# Side-chain changes in a minibinder against a halobacterial acetyltransferase

The target was a protein N-acetyltransferase of the RimJ/RimL family, from Halobacteria. Its binding site lay across several strands and their neighbouring loops, a surface that mixed charged and aromatic side chains with accessible backbone.

Target sequence: MADTTVVSSERVSLRPVERDDAEFMQRSTTDPEIRVPLGSTQPSNSHQSETFIEETLEGGDGVSLVVETDDESIGLVAVKSLDQARPELVYWLVPEYHGEGYGSEAVGLFVDYLFRTHDCRGLHARVFDFNDGSQDVVRGLGFTEEGRFREARFVDGDYVDVVHFGLLRREWQAR

Starting sequence of the 71-residue minibinder: SDEEKIERKKEVMREIAIKNLGFTPEEAEENVKAWKNVDDLEYFEERIFPDLLEIAKNDPEARKKLLEAVR

Predicted complex (target, then binder):
């Protein structure tokens, strides 16, 4: 089949989301190890997942790329909208790939793609206080904590802090 | 003026922290002061304001104040 890779590293490649990814994307709304750290509260059925790809991802002005290693889909990196000065990143990996540096590699590759391809002044990420892995990823890429709202979201039975991270284009370019 | 606009937005931010997050007035003021880019109107509108709308999602009065503060 045609190779749709947008950017790649030694272990990771990023490709556009296709409608055939609906079942994979559905996991982010059903698997607790993915949905809880994302704050996803409304599980999707197959039709809703297909509709989300068609109407939201294809119909929007963001970028959504599937993270692959060895031709296996292992996660997602995305921004919802590029019309903002500091677009917000969303990212997740399937749990079996946590803790091995794939997240940092995938998000780093995506950040570089975004800053090379789009004129954003910076990037933003929101991470729950309990999500140490995600915070480690963005901190390792040079994001800094810009603020937080204490106990601002109800997630999995508790009120948790929402931590805001930012990275400026000039900070990325200076690395 | 942009200074007047941002001070109005920060006041709504404090009000929501008190009413919807249960902060004391002192905690709300400390929270606003701790944010790095809180005085930047574009940053506030893009990055802080959406979270305030979510925090106040079940409070129509607070949501009305937030939407008015964007104007």
């Amino acid at each position: 089949m045609a190779d749709t890779t947008v950017v790649s590293s030694e272990r990771v490649s990023l490709r556009p989301v296709e409608r055939d990814d609906a079942e994979f994307m559905q996991r982010s709304t059903t698997d607790p190890e993915i949905r809880v750290p994302l704050g996803s509260t409304q599980p999707s059925n197959s039709h809703q997942s297909e509709t989300f790809i068609e109407e939201t991802l294809e119909g929007g002005d963001g970028v959504s790329l599937v993270v692959e290693t060895d031709d296996e889909s292992i996660g997602l990196v995305a921004v919802k909208s590029l019309d903002q000065a500091r677009p917000e990143l969303v990212y997740w990996l399937v749990p079996e790939y946590h803790g091995e540096g794939y997240g940092s590699e995938a998000v780093g590759l995506f950040v570089d793609y975004l800053f090379r391809t789009h004129d954003c002044r910076g990037l933003h990420a929101r991470v729950f206080d309990f999500n140490d892995g995600s915070q480690d990823v963005v901190r390792g890429l040079g994001f800094t904590e810009e603020g937080r709202f204490r106990e601002a979201r109800f997630v999995d039975g508790d009120y948790v802090d929402v931590v805001h991270f930012g990275l400026l284009r000039r900070e990325w370019q200076a690395r | 003026s942009d200074e007047e606009k941002i001070e109005r937005k920060k006041e709504v931010m404090r009000e929501i922290a008190i009413k919807n997050l249960g902060f004391t007035p002192e905690e709300a003021e400390e929270n606003v002061k701790a944010w790095k880019n809180v005085d930047d109107l574009e940053y506030f509108e893009e990055r802080i304001f959406p979270d305030l709308l979510e925090i106040a999602k079940n409070d129509p009065e607070a949501r009305k104040k937030l939407l008015e503060a964007v104007r």

At the start, the binder's first two helices and the loops following them met the target stretch from E146 to A152. Its third helix also reached this stretch, along with the target's Q84 to R86 loop and strand residues H124, R126 and H164.

All structures and binding effects described here were predicted by computer, and none was measured in a laboratory. Each mutant was made from, and compared with, the parent sequence, meaning the best design up to that point.

## 1. Y43W

Y43W was predicted to destabilize the complex severely. In the binder's third helix, Y43 had rested against target R86, H124 and E146 and formed a hydrogen bond with E146. The mutant could not be placed reliably on the target, so its contacts were unknown. Tryptophan is bulkier than tyrosine and lacks its hydroxyl, and either difference may have mattered. The binder kept Y43.

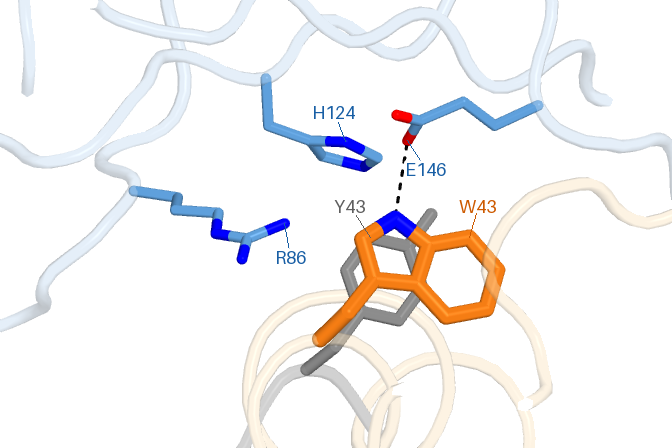
Y43W, with the old side chain in gray, the new one in orange, and target residues R86, H124 and E146 in blue. Each close-up shows one of several predicted models, with close polar atoms joined by dashes; the discussion ignores those that don't recur across predictions.

## 2. D51H

The D51H mutant came out far behind in the prediction and was dropped. Binder D51, also in the third helix, had made a salt bridge with target R126 and a hydrogen bond with H164, while touching F149 and H164. No dependable binding arrangement emerged with histidine. Its mostly neutral ring would probably be a poor substitute for a carboxylate beside the positive arginine.

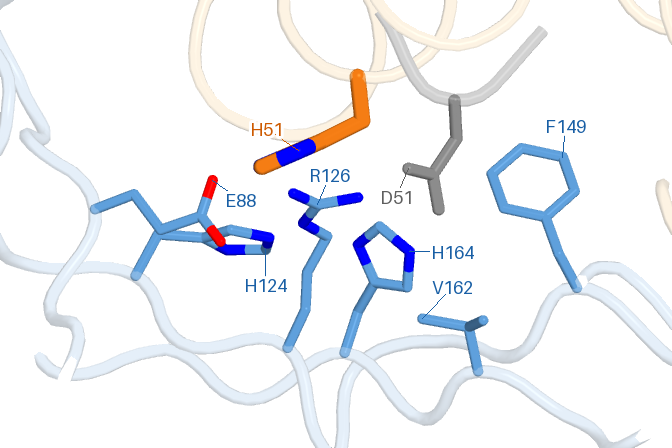
D51H among target residues including R126, F149 and H164.

## 3. D40L

Predicted affinity was much lower with D40L. D40 sat in the binder loop before the third helix and only grazed target R86, yet the leucine mutant had no trustworthy position on the target. So slight a contact did not explain the result. Aspartate near the start of a helix often supports the local fold, though that role was only a possibility here. D40 stayed.

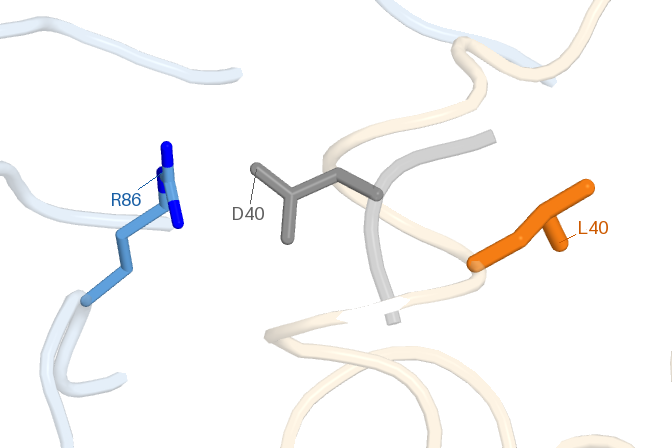
D40L near target R86, with the mutant overlaid on the pose of the parent sequence.

## 4. D51W

D51W fell far behind the parent sequence in the prediction and was discarded. It removed the carboxylate that had linked the binder's third helix to target R126 and H164, and the mutant's placement was uncertain. As with histidine, the missing negative charge was a plausible cause, perhaps compounded by the size of the indole ring.

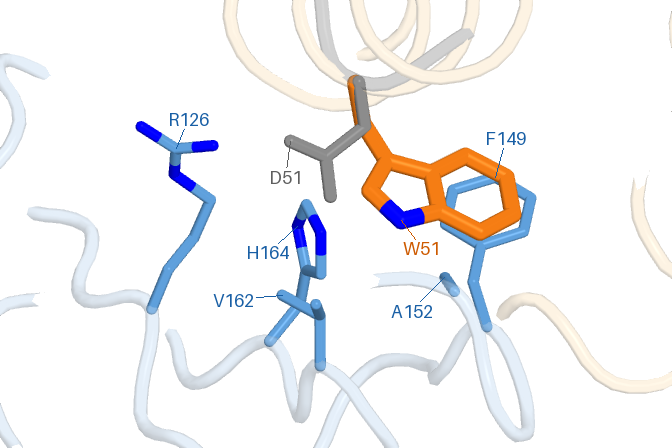
D51W superimposed on the pose of the parent sequence, with target R126, F149, A152, V162 and H164.

## 5. W35L

W35L was predicted to destabilize the complex greatly. From the binder loop after the second helix, W35 had lain against target G147, R148, F149 and H164 and hydrogen-bonded to the R148 backbone. The leucine mutant gave no reliable model of the complex. Leucine is hydrophobic but has neither a broad, flat face nor a side-chain donor, suggesting that hydrophobicity alone was insufficient. W35 was retained.

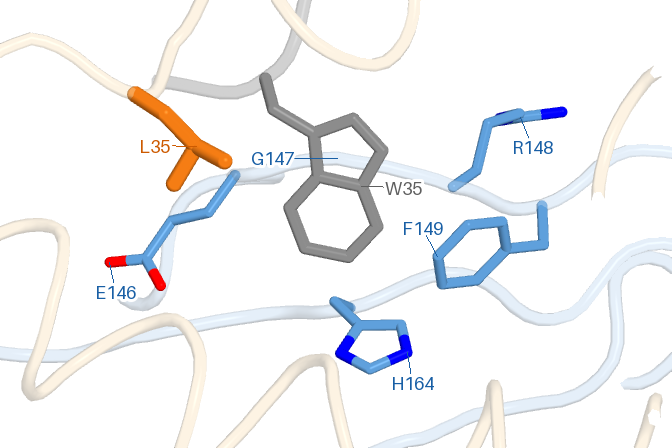
W35L laid onto the pose of the parent sequence, beside target E146 to F149 and H164.

## 6. W35N

With W35N, predicted affinity was far lower, and the parent sequence stood. Asparagine can donate a hydrogen bond, as binder W35 had done to the target R148 backbone, but it probably could not cover the surrounding surface. The modelled complex was too uncertain to show what the smaller side chain touched.

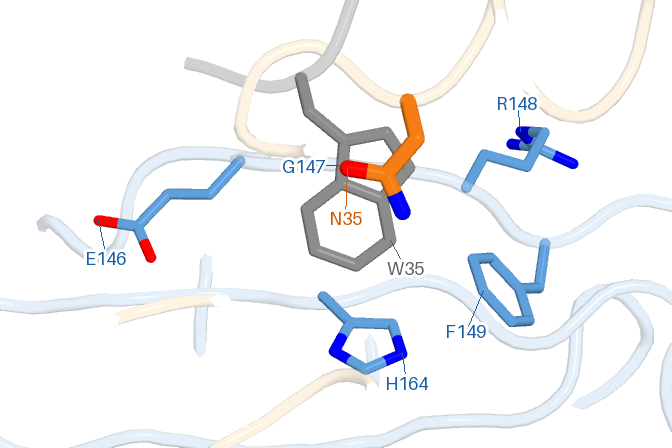
W35N with target E146, G147, R148, F149 and H164.

## 7. R47V

R47V came out ahead in the prediction. In the binder's third helix, R47 had formed a hydrogen bond with target Q84 and a salt bridge with E88, and had leaned on H124. Valine kept only the contact with H124.

Polar contacts carry costs, because a long, charged side chain must give up water and freedom of movement to make them. Compact valine may have supplied the useful packing more cheaply. R47V became part of the parent sequence.

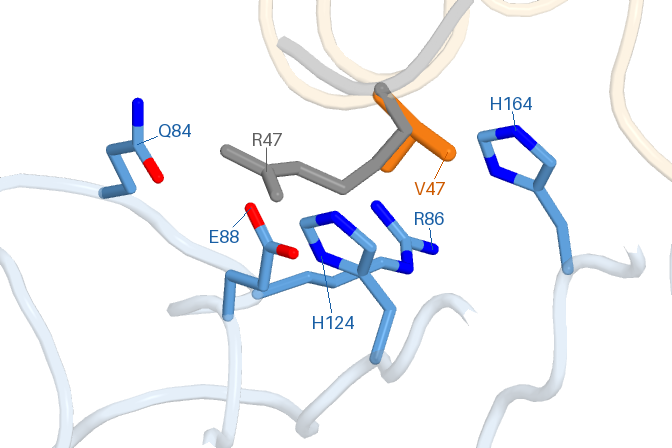
R47V with target Q84, R86, E88, H124 and H164.

## 8. W35F

Predicted affinity dropped sharply with W35F, which was not kept. In this parent sequence, binder W35 lay against target E146 to F149 and H164. Phenylalanine preserved those contacts except the one with E146. Elsewhere, target F149 gained a contact with binder N31 and lost one with binder L21.

The hydrogen bond from W35 to the target backbone was absent from this parent's model, so its loss was not a clear explanation. The smaller ring may have filled the space less well and shifted the nearby packing.

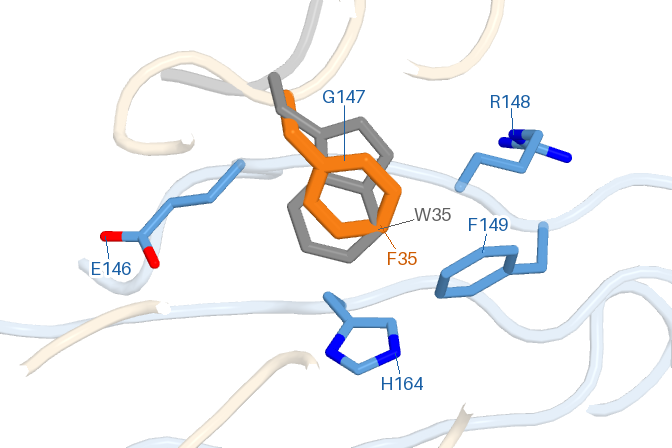
W35F beside target E146 to F149 and H164.

## 9. D51E

D51E was predicted to stabilize the complex. Binder E51 preserved the aspartate's salt bridge with target R126, its hydrogen bond with H164 and its packing against F149 and H164, and it also reached V162. Glutamate carries the same charge on a chain longer by one methylene group, which likely let it fit the strand surface more closely. D51E joined R47V in the parent sequence.

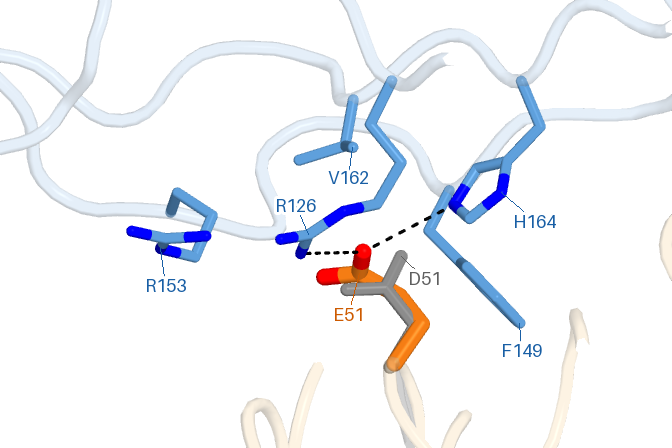
D51E with target R126, F149, R153, V162 and H164.

## 10. I48V

I48V left predicted affinity about the same. In this parent sequence, I48 of the binder's third helix made only glancing contact with target F149, and valine did likewise. Trimming a side chain so weakly engaged with the target apparently mattered little. The parent sequence kept I48.

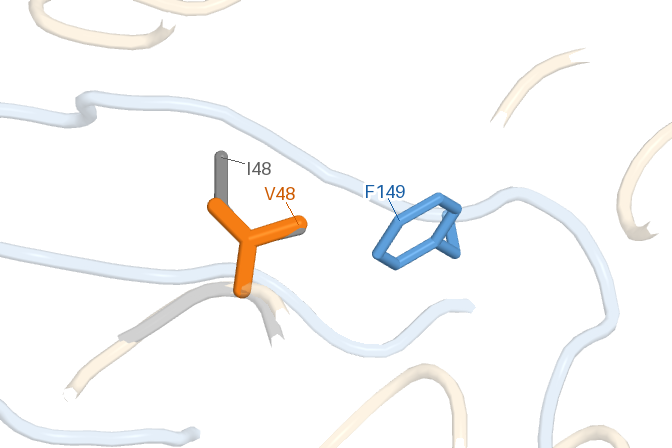
I48V next to target F149.

## 11. W35N

W35N, now made in the parent sequence carrying R47V+D51E, came out far behind in the prediction. Binder N35 touched only target F149, giving up the tryptophan's packing against G147, R148 and H164 and its hydrogen bond to the R148 backbone.

The losses spread to other positions. Binder L21 left target F149, binder E27 lost its salt bridge with target R150, and binder N31 lost its hydrogen bond to the target R148 backbone. A new salt bridge from binder E42 to target R86 evidently did not compensate. The pattern suggested that W35 helped hold neighbouring parts of the interface in place, and the change was dropped.

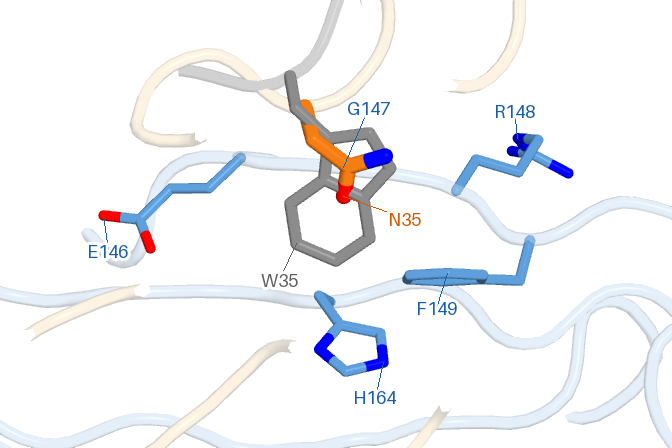
W35N alongside target E146 to F149 and H164.

## 12. W35A

A large destabilization was predicted for W35A, so W35 remained. Alanine left only a methyl group where the binder's indole had covered target G147 to F149 and H164, and no convincing docked structure resulted. Like the other replacements here, it pointed to a need for tryptophan's full ring system.

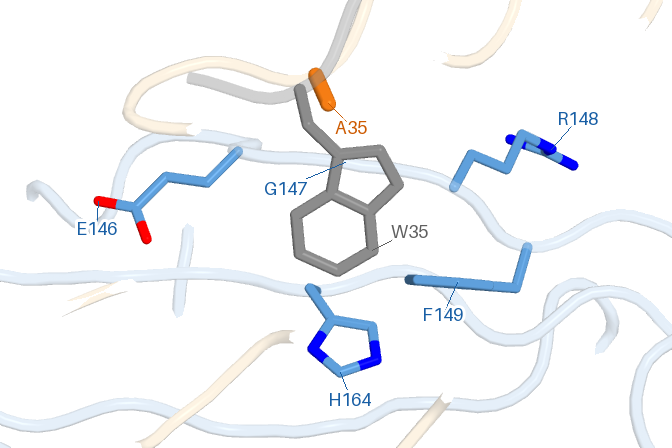
W35A with target E146, G147, R148, F149 and H164.

## 13. E51L

Predicted affinity was much lower for E51L. Binder L51 lay against target R126 and H164, but the glutamate's salt bridge and hydrogen bond were gone, as was its contact with F149 and V162. Binder I55 also lost touch with target A152.

Binder E54 formed a salt bridge with target R126 instead, and binder K36 and V47 gained contacts with target T144 and R86, respectively. These apparently could not replace a carboxylate placed to engage both R126 and H164. E51 was kept.

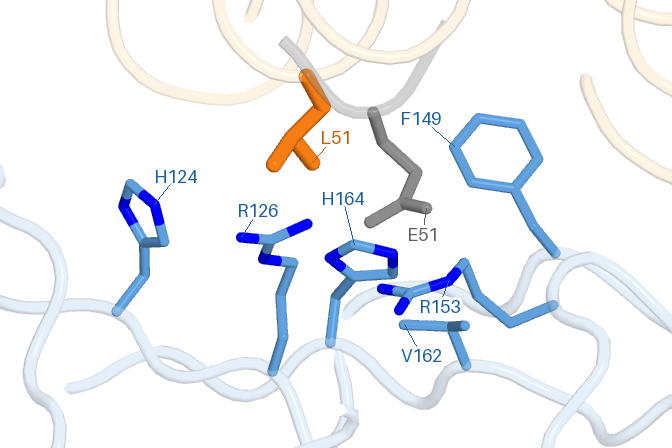
E51L among target residues including R126, F149, V162 and H164.

## 14. F23Y

Predicted affinity was higher with F23Y. In the loop between the binder's first two helices, F23 had rested against target R150, whereas tyrosine formed a hydrogen bond to that residue's backbone. Binder N31 also gained contact with target F149, while binder E42 lost a salt bridge with target R121. The added hydroxyl probably helped by anchoring the loop to a backbone group already within reach. F23Y was carried forward in the parent sequence.

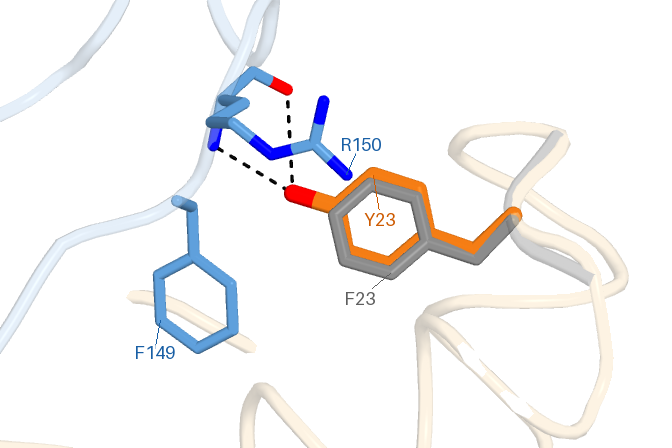
F23Y with target F149 and R150.

## 15. E51F

E51F came out behind in the prediction and was not adopted. Binder F51 spread across target R126, F149, A152, R153, V162 and H164, but lacked the glutamate's salt bridge and hydrogen bond. Elsewhere, binder E54 and E42 gained salt bridges with target R126 and R121, respectively, and binder V47 met target R86. Contacts from binder N31 to target F149 and from binder I55 to target A152 disappeared.

Broad packing may explain why the setback was milder than with leucine, although the parent sequences differed and the larger tryptophan had fared very poorly here. The more consistent lesson was a preference for an acidic side chain.

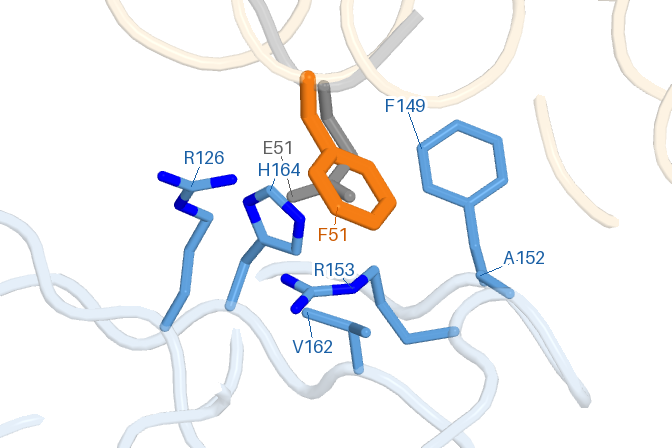
E51F with target R126, F149, A152, R153, V162 and H164.

## 16. D40W

D40W was predicted to destabilize the complex, leaving the parent sequence unchanged. Binder D40 had just brushed target R86, and tryptophan found no lasting partner on the target. Packing was lost between binder N31 and target F149, and between binder K36 and target E146. Together with D40L, this suggested an indirect effect on the shape of the binder loop, which the contacts alone could not establish.

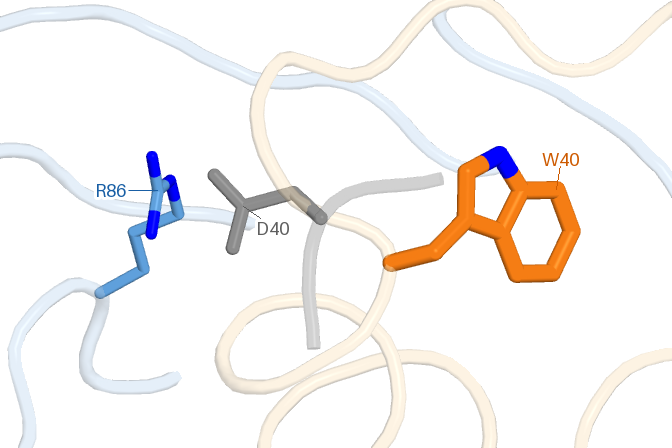
D40W near target R86.

## The final design and what the target favored

The best design carried F23Y+R47V+D51E and came out far ahead of the starting sequence in the prediction, with a confidently modelled interface.

Final sequence: SDEEKIERKKEVMREIAIKNLGYTPEEAEENVKAWKNVDDLEYFEEVIFPELLEIAKNDPEARKKLLEAVR

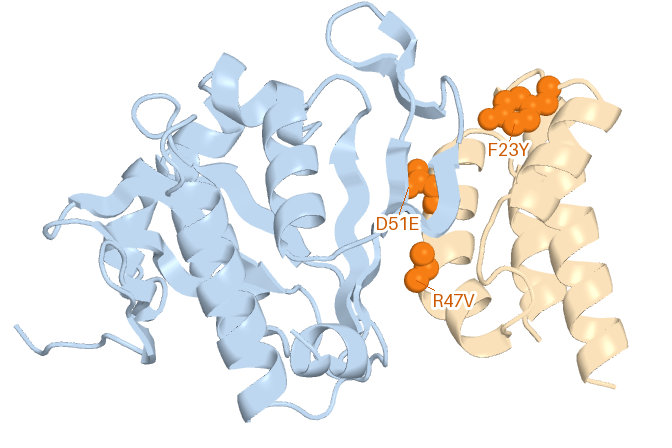
The whole final complex, with the target in pale blue, the binder in pale orange and the side chains that differ from the start as orange spheres.

The predictions favored a binder with tryptophan at position 35, covering target G147 to F149 and H164, and an acid at position 51, preferably glutamate, engaging target R126 and H164. They preferred tyrosine to phenylalanine at binder position 23 and to tryptophan at position 43, where it hydrogen-bonded to the target's R150 backbone and to E146, respectively. At binder position 47, compact valine against target H124 was preferred to arginine. Binder M13, L21, L52 and I55 supplied hydrophobic packing around target F149, although those positions were not varied.

The changes to avoid, according to the predictions, were shrinking binder W35, removing the negative charge at position 51, enlarging Y43 to tryptophan, and replacing D40 with a bulky hydrophobic residue, even though that aspartate scarcely met the target.